# Side-chain swaps in a minibinder against an ArsR family regulator

The target is an ArsR family transcriptional regulator from a Candidatus Bathyarchaeota archaeon.

Target sequence: MSLKRKRDVWAEVERGLGSSGRIKILRYLIEHPTEQFTRYSLRRPTGLSTEELTRHLRVLVELGWIKEFPHEPKTYRINMQNEIVVAIAEFFRKFGRTLRV

Starting binder sequence: SKKRLEQYLATAYAAAAFVVLQFEGKEERKKMTREERVDAFVKKFEERMGDLSPEARAEADKWLREYYREYEEARENQ

The two are predicted to dock like this:
Amino acid sequence: MSLKRKRDVWAEVERGLGSSGRIKILRYLIEHPTEQFTRYSLRRPTGLSTEELTRHLRVLVELGWIKEFPHEPKTYRINMQNEIVVAIAEFFRKFGRTLRV
Amino acid sequence: SKKRLEQYLATAYAAAAFVVLQFEGKEERKKMTREERVDAFVKKFEERMGDLSPEARAEADKWLREYYREYEEARENQ
């Protein structure tokens, strides 16, 4: 973790978690942390359209919360090396029951 | 529906508060008791939940205290 300048973790987390669609994506990917998914295979578990997934996955890649792989079609996997993602995963593990209500 | 949206917003704000506390105020929190840490977490959440109805805030506050206390107890025993 770099402390050279003040990191605005609130702003980063608010951007990443500021959409129910991105929360649905993150929850599913964190539950399958070693698997890679296409935006097409993510439609059913998230309930999102391909267009919504394209938009949301771009944000998550930009934040470094997921990794994009250059397969055809492209695939995505949760980035468990990202310390914010690890904290989010811990939150979902401990409080995941409330996400279903 | 409004209820489902408020549940997602409460979850997002709780996750943000939880995550921020992993990176901010570590030195101060080391000096706190468990209950003081629970109060600090809930206070951080309350600072961000302005978009929630009073009913949604009260409900979120209740379960957040319960679950965060359990988290702190488990962490202390690791």

All structures and binding effects described here are computed predictions, and none has been measured.

## A12L/F18M

In our computational screen, A12L/F18M is predicted to weaken binding relative to the starting design. Both positions lie in the binder's first helix, where A12 grazes target L17 and I23, and F18 rests against target E90 and F91. The new design cannot be placed reliably on the target. Leucine may crowd a space suited to alanine, or methionine may be a poor substitute for a flat ring, but the two effects cannot be separated.

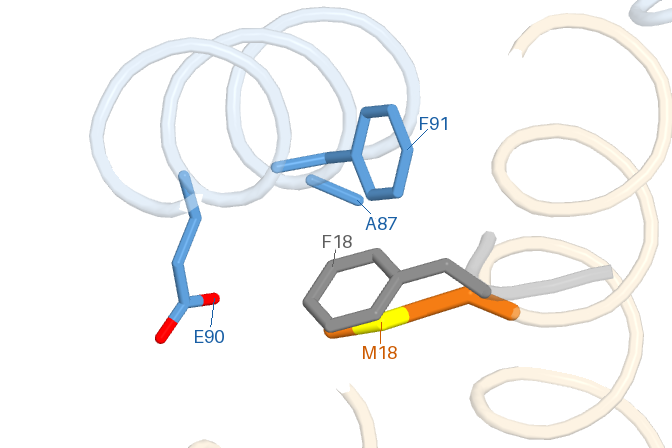
The F18M swap, with the old side chain in gray, the new one in orange, and target A87, E90 and F91 in blue. These views use one predicted model apiece and draw its polar contacts as dashes; the text counts only contacts that most of the models share.

## F45Q

For this binder, F45Q is expected to hinder binding. F45, in the third helix, makes no lasting contact with the target, yet the glutamine design has no well-defined bound position. One possibility is that the phenylalanine supports the binder's own fold, which a polar amide would do less well.

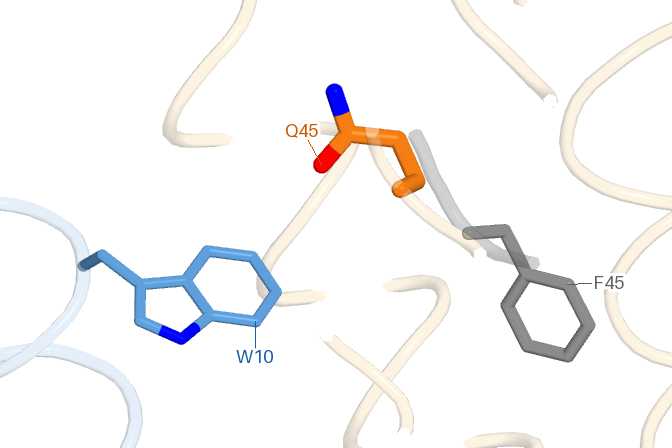
The F45Q swap, shown with target W10.

## F18V

The binder bearing F18V is predicted to underperform the starting design, still the best so far. This swap alone removes the ring that lies against target E90 and F91, and no dependable complex emerges. Valine is short, branches close to the backbone and is less suited to a helix, so it probably cannot cover the same surface.

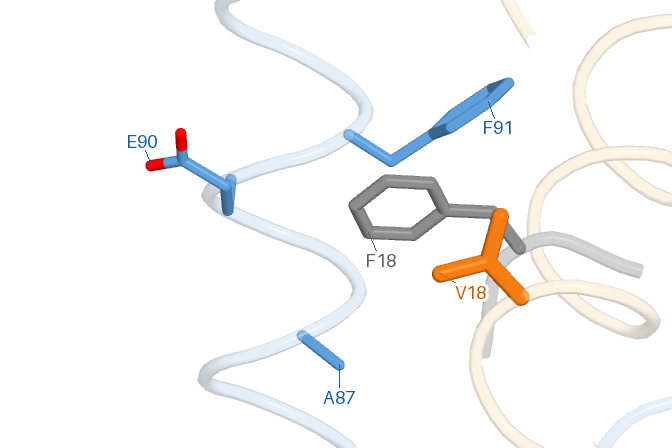
The F18V swap beside target A87, E90 and F91.

## W63K

When W63K is introduced, the modelled complex is tighter, and the swap is carried forward. In the binder's fourth helix, W63 touches target T98, whereas the lysine has no consistent target partner in this design. Elsewhere, binder Y13 gains a contact with target E14. Replacing the bulky indole with a flexible, charged chain may let the first helix settle better, which would make the benefit indirect.

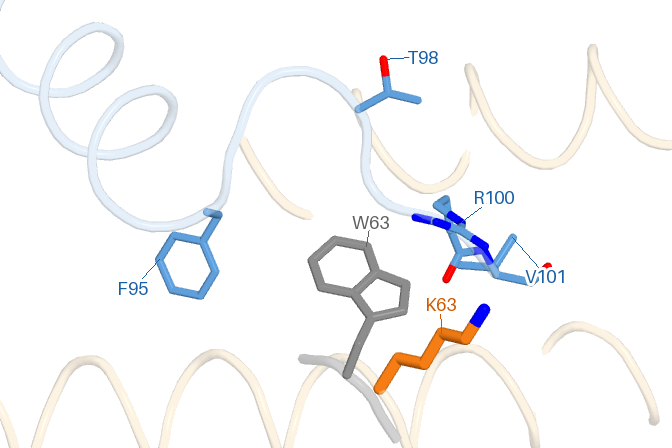
The W63K swap with target F95, T98, R100 and V101.

## A17V

Judged against the best design so far, which now carries W63K, A17V confers diminished predicted binding. Alanine and valine at this first-helix position both touch target W10. Other contacts disappear, however: binder Y13 with target E14, binder A16 with target V13, and binder K44 with target W10. The two extra methyl groups seem to act as a wedge where the surfaces need to lie close.

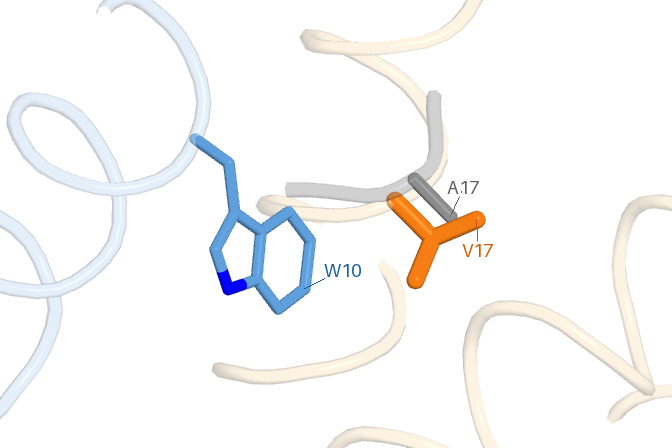
The A17V swap next to target W10.

## F18Y

Per the model, binding moves downward after F18Y. In the W63K design, binder F18 meets target E90, F91 and F95, but with tyrosine the binder's placement becomes uncertain. The only chemical addition is a hydroxyl group, which suggests that this site lacks either the room or a hydrogen-bonding partner for it.

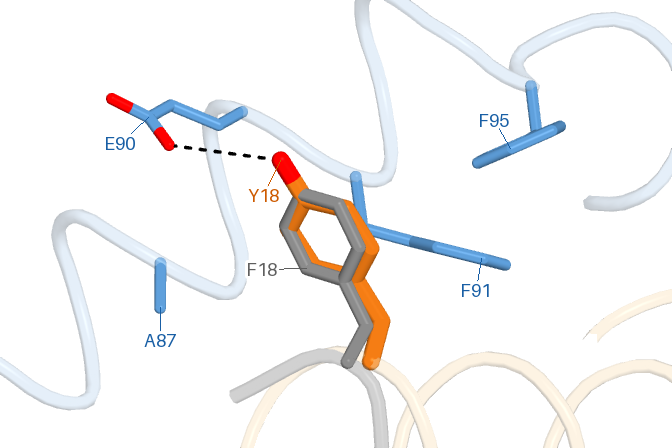
The F18Y swap among target A87, E90, F91 and F95.

## K31S/K63L

K31S/K63L is computed to weaken binding greatly. Neither K31, in the binder's second helix, nor K63, in its fourth, holds a steady contact with the target in the best design so far, and the new design yields no reliable complex. The contacts therefore do not explain the loss. Both swaps remove a positive charge, but neither can be blamed individually.

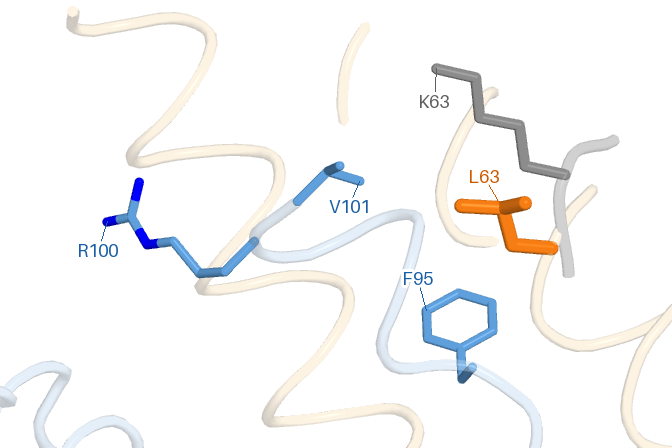
The K63L swap with target F95, R100 and V101.

## F18Y/K63L

For this binder, F18Y/K63L is predicted to hinder binding severely. The pair alters the ring facing target E90, F91 and F95 and replaces a lysine with no fixed partner, leaving the bound arrangement unresolved. The loss is larger than with F18Y alone, which suggests that leucine at binder position 63 carries a cost of its own.

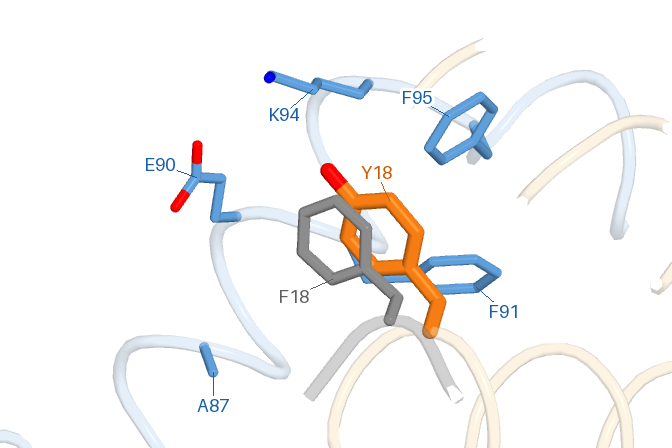
The F18Y swap of this pair, with target A87, E90, F91, K94 and F95.

## E24D/K63Y

The binder bearing E24D/K63Y underperforms the best design so far in the predictions. Binder E24 lies in a loop and, like K63, has no persistent target contact; the new side chains cannot be located with confidence. Aspartate shortens the loop side chain while keeping its charge, and tyrosine returns an aromatic ring to position 63. A preference for lysine there fits the result, although E24D may also contribute.

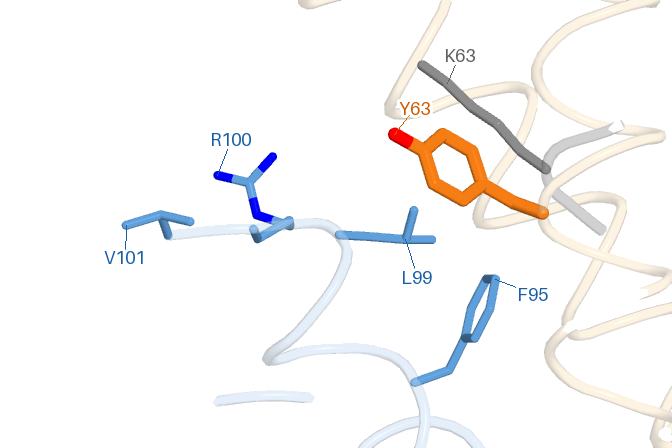
The K63Y swap with target F95, L99, R100 and V101.

## Q7E

When Q7E is introduced, the complex is expected to be weaker. Q7, early in the binder's first helix, brushes L99 and V101 in the target's C-terminal tail. Glutamate instead makes glancing contact with target R100, and binder Y13 loses its contact with target E14. Any attraction between the new acid and the arginine is apparently too small to offset this rearrangement.

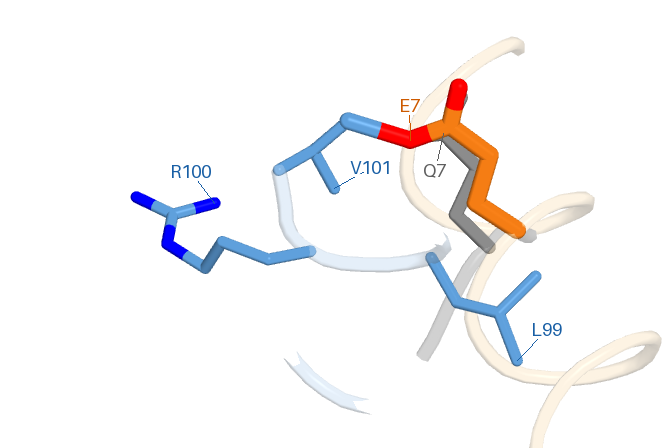
The Q7E swap with target L99, R100 and V101, the old binder being superimposed on the new pose.

## K44L/Y67F

Judged against the best design so far, K44L/Y67F confers greatly improved predicted binding, and both swaps are kept alongside W63K. In the binder's third helix, leucine lies against target W10 as lysine did, but offers the indole a wholly nonpolar side chain. In the fourth helix, Y67 touches only target F95, whereas F67 reaches target F91, K94 and F95.

Losing the hydroxyl plausibly lets the ring sit deeper between the target's two phenylalanines and the hydrocarbon stem of its lysine. Each swap removes a polar group near an aromatic surface, and because they arrive together, the credit cannot be divided.

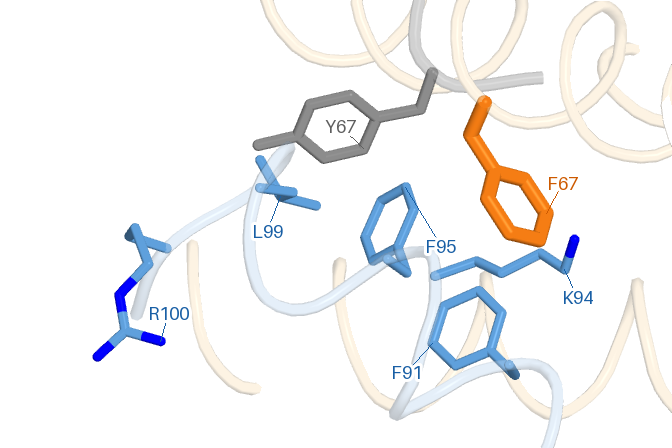
The Y67F swap with target F91, K94, F95, L99 and R100.

## F18Y in the K44L/W63K/Y67F design

Per the model, binding after F18Y moves sharply downward from the new best design. Binder F18 lies against target E90 and F91 here, and tyrosine again leaves no trustworthy bound structure. The improvement elsewhere does not make the hydroxyl acceptable, which points to a local requirement for phenylalanine.

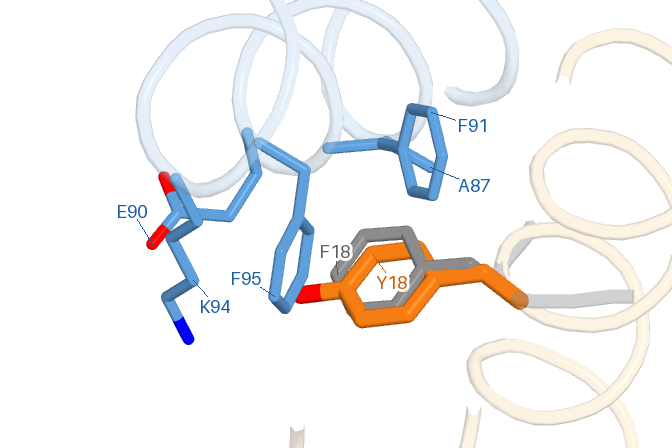
The F18Y swap in this background, with target A87, E90, F91, K94 and F95.

## R4Q/L44I

In our screen, R4Q/L44I is predicted to weaken binding. Binder position 4, in the first helix, has no regular target contact with either side chain, and isoleucine at position 44 still meets target W10. However, binder Q7 parts from target V101, and binder A17 from target W10. Isoleucine's different branching may disturb the fit around the tryptophan, though an effect of losing the arginine cannot be excluded.

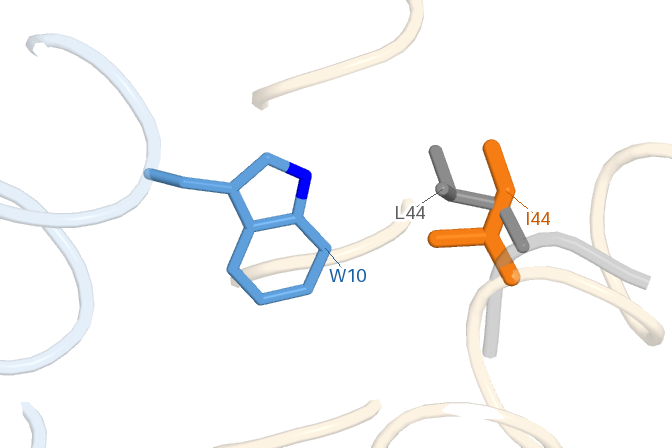
The L44I swap against target W10.

## R4V/F67L

For this binder, R4V/F67L hinders computed binding. Position 4 again stays out of the interface. Leucine at 67 keeps target F95 and picks up T98, but gives up F91 and K94. Binder F18 and Y71 gain contacts with target F95 while binder L64 loses its own; binder Q7 also leaves target V101, and binder Y13 leaves target W10. This reshuffling suggests that leucine fills the ring's site poorly, although R4V may share responsibility.

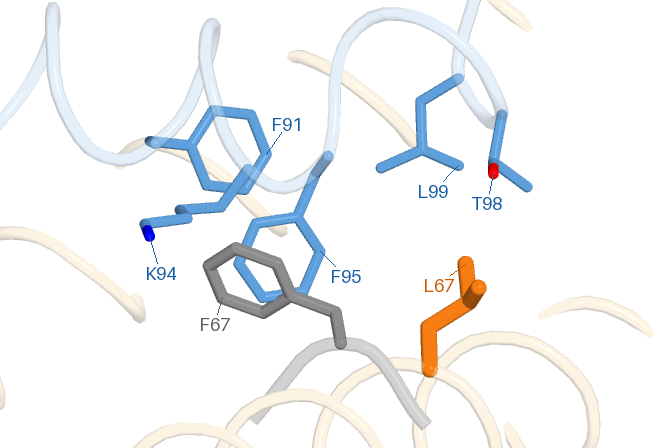
The F67L swap with target F91, K94, F95, T98 and L99.

## Y8R

The binder bearing Y8R is predicted to fall short of the best design so far. Y8, in the first helix, lies against target S20 and I23 and forms a hydrogen bond to the backbone of S20. Arginine keeps none of these interactions and only skims target V101. Tyrosine seems to suit the site because its rigid ring supplies nonpolar surface while holding a hydrogen-bonding group in place.

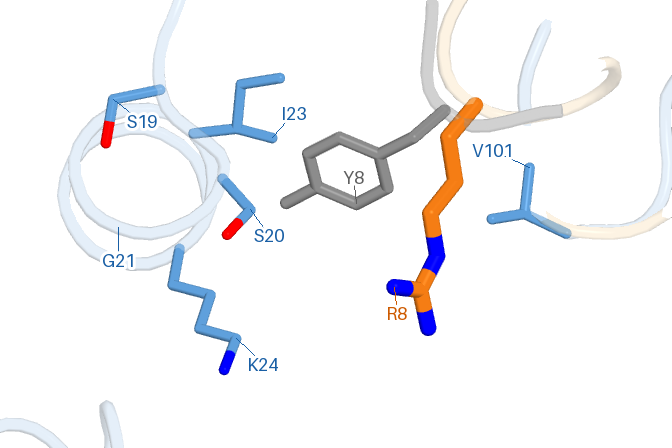
The Y8R swap with target S19, S20, G21, I23, K24 and V101.

## Q7L/Q22E

When Q7L/Q22E is introduced, the modelled complex is much weaker. Near one end of the binder's first helix, position 7 trades target V101 for L99. Near the other, Q22 touches target A87, a contact that glutamate does not maintain. Binder Y13 also loses target W10, and binder V19 loses target I88. A new negative charge on a helix facing target E83 and E90 could be repelled, but this design does not isolate that effect.

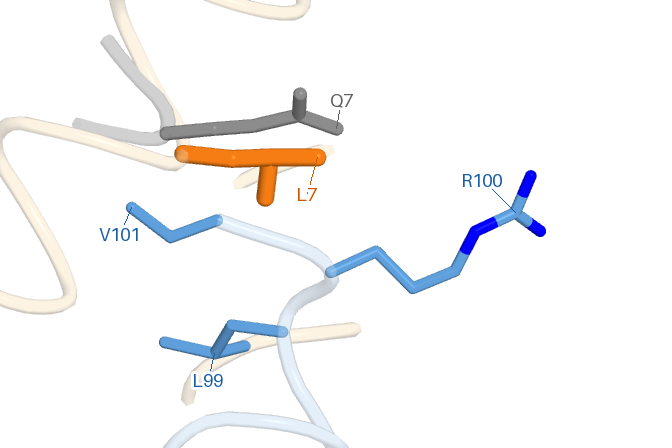
The Q7L swap beside target L99, R100 and V101.

## F67W

Judged against the best design so far, F67W is expected to diminish binding. Tryptophan retains target F91 and F95 but loses K94, and binder Q7 no longer reaches target V101. The larger ring, with its polar NH group, probably cannot sit as phenylalanine does. Aromatic character alone therefore appears insufficient at this fourth-helix position.

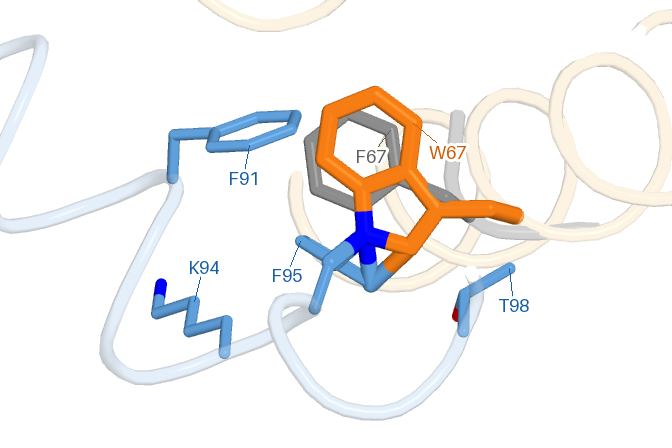
The F67W swap with target F91, K94, F95 and T98.

## L5K

Per the model, binding moves upward after L5K, and the swap is retained. Neither leucine nor lysine at this early first-helix position engages the target consistently, and binder Q7 loses its contact with target V101, so the contacts do not account for the gain. Lysine may simply suit a solvent-facing position better than leucine does.

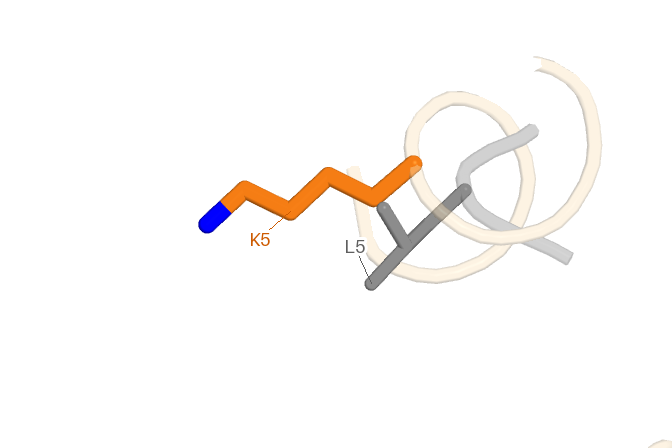
The L5K swap, with no target residue close enough to be drawn.

## L5K/K44L/W63K/Y67F and the preferences of the target

The best design overall carries L5K/K44L/W63K/Y67F. It is predicted to bind far better than the starting design, and its interface is modelled with confidence.

Final binder sequence: SKKRKEQYLATAYAAAAFVVLQFEGKEERKKMTREERVDAFVKLFEERMGDLSPEARAEADKKLREFYREYEEARENQ

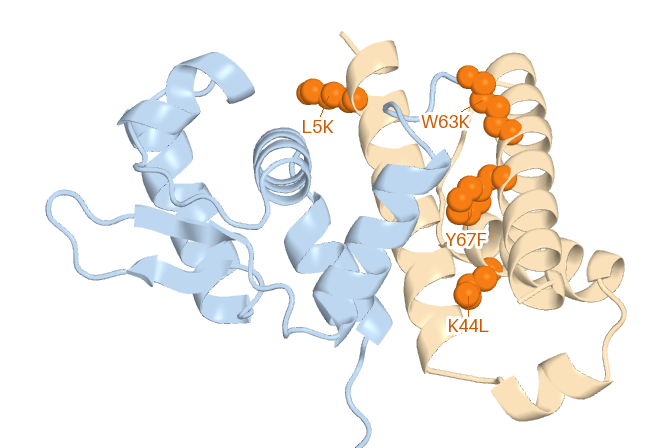
The whole final complex, with the target in pale blue, the binder in pale orange, and side chains that differ from the start as orange spheres.

The predictions favor a binder whose first helix lays a close-fitting, largely nonpolar surface against the target. Small residues occupy its middle: binder A14 and A15 meet target F91, A16 and A17 meet target W10, and A12 meets target L17. Farther along, binder V19, V20 and F23 cover a patch that includes target V9, V13, I84, A87 and I88. Binder position 18 favors phenylalanine against target E90 and F91. Hydrogen bonds supplement this packing, linking binder Y13 to target E14 and binder T11 to the backbone of target L99, while binder Y8 covers target S20 and I23.

The third and fourth helices complete the interface. The favored combination places leucine at binder position 44 against target W10 and phenylalanine at 67 against target F91, K94 and F95. Lysine is favored at binder position 63, where it reaches target F95 and L99 in the final complex, and at position 5, outside the interface.

The predictions argue against valine at binder position 17, valine or tyrosine at 18, tryptophan at 63 or 67, arginine at 8, glutamate at 7 and glutamine at 45. Glutamate at 22, isoleucine at 44 and leucine at 12, 63 or 67 are also suspect, though they appear only in paired swaps. Around target W10, F91 and F95, the predictions favor nonpolar side chains of closely matched size, without extra bulk or added polar groups.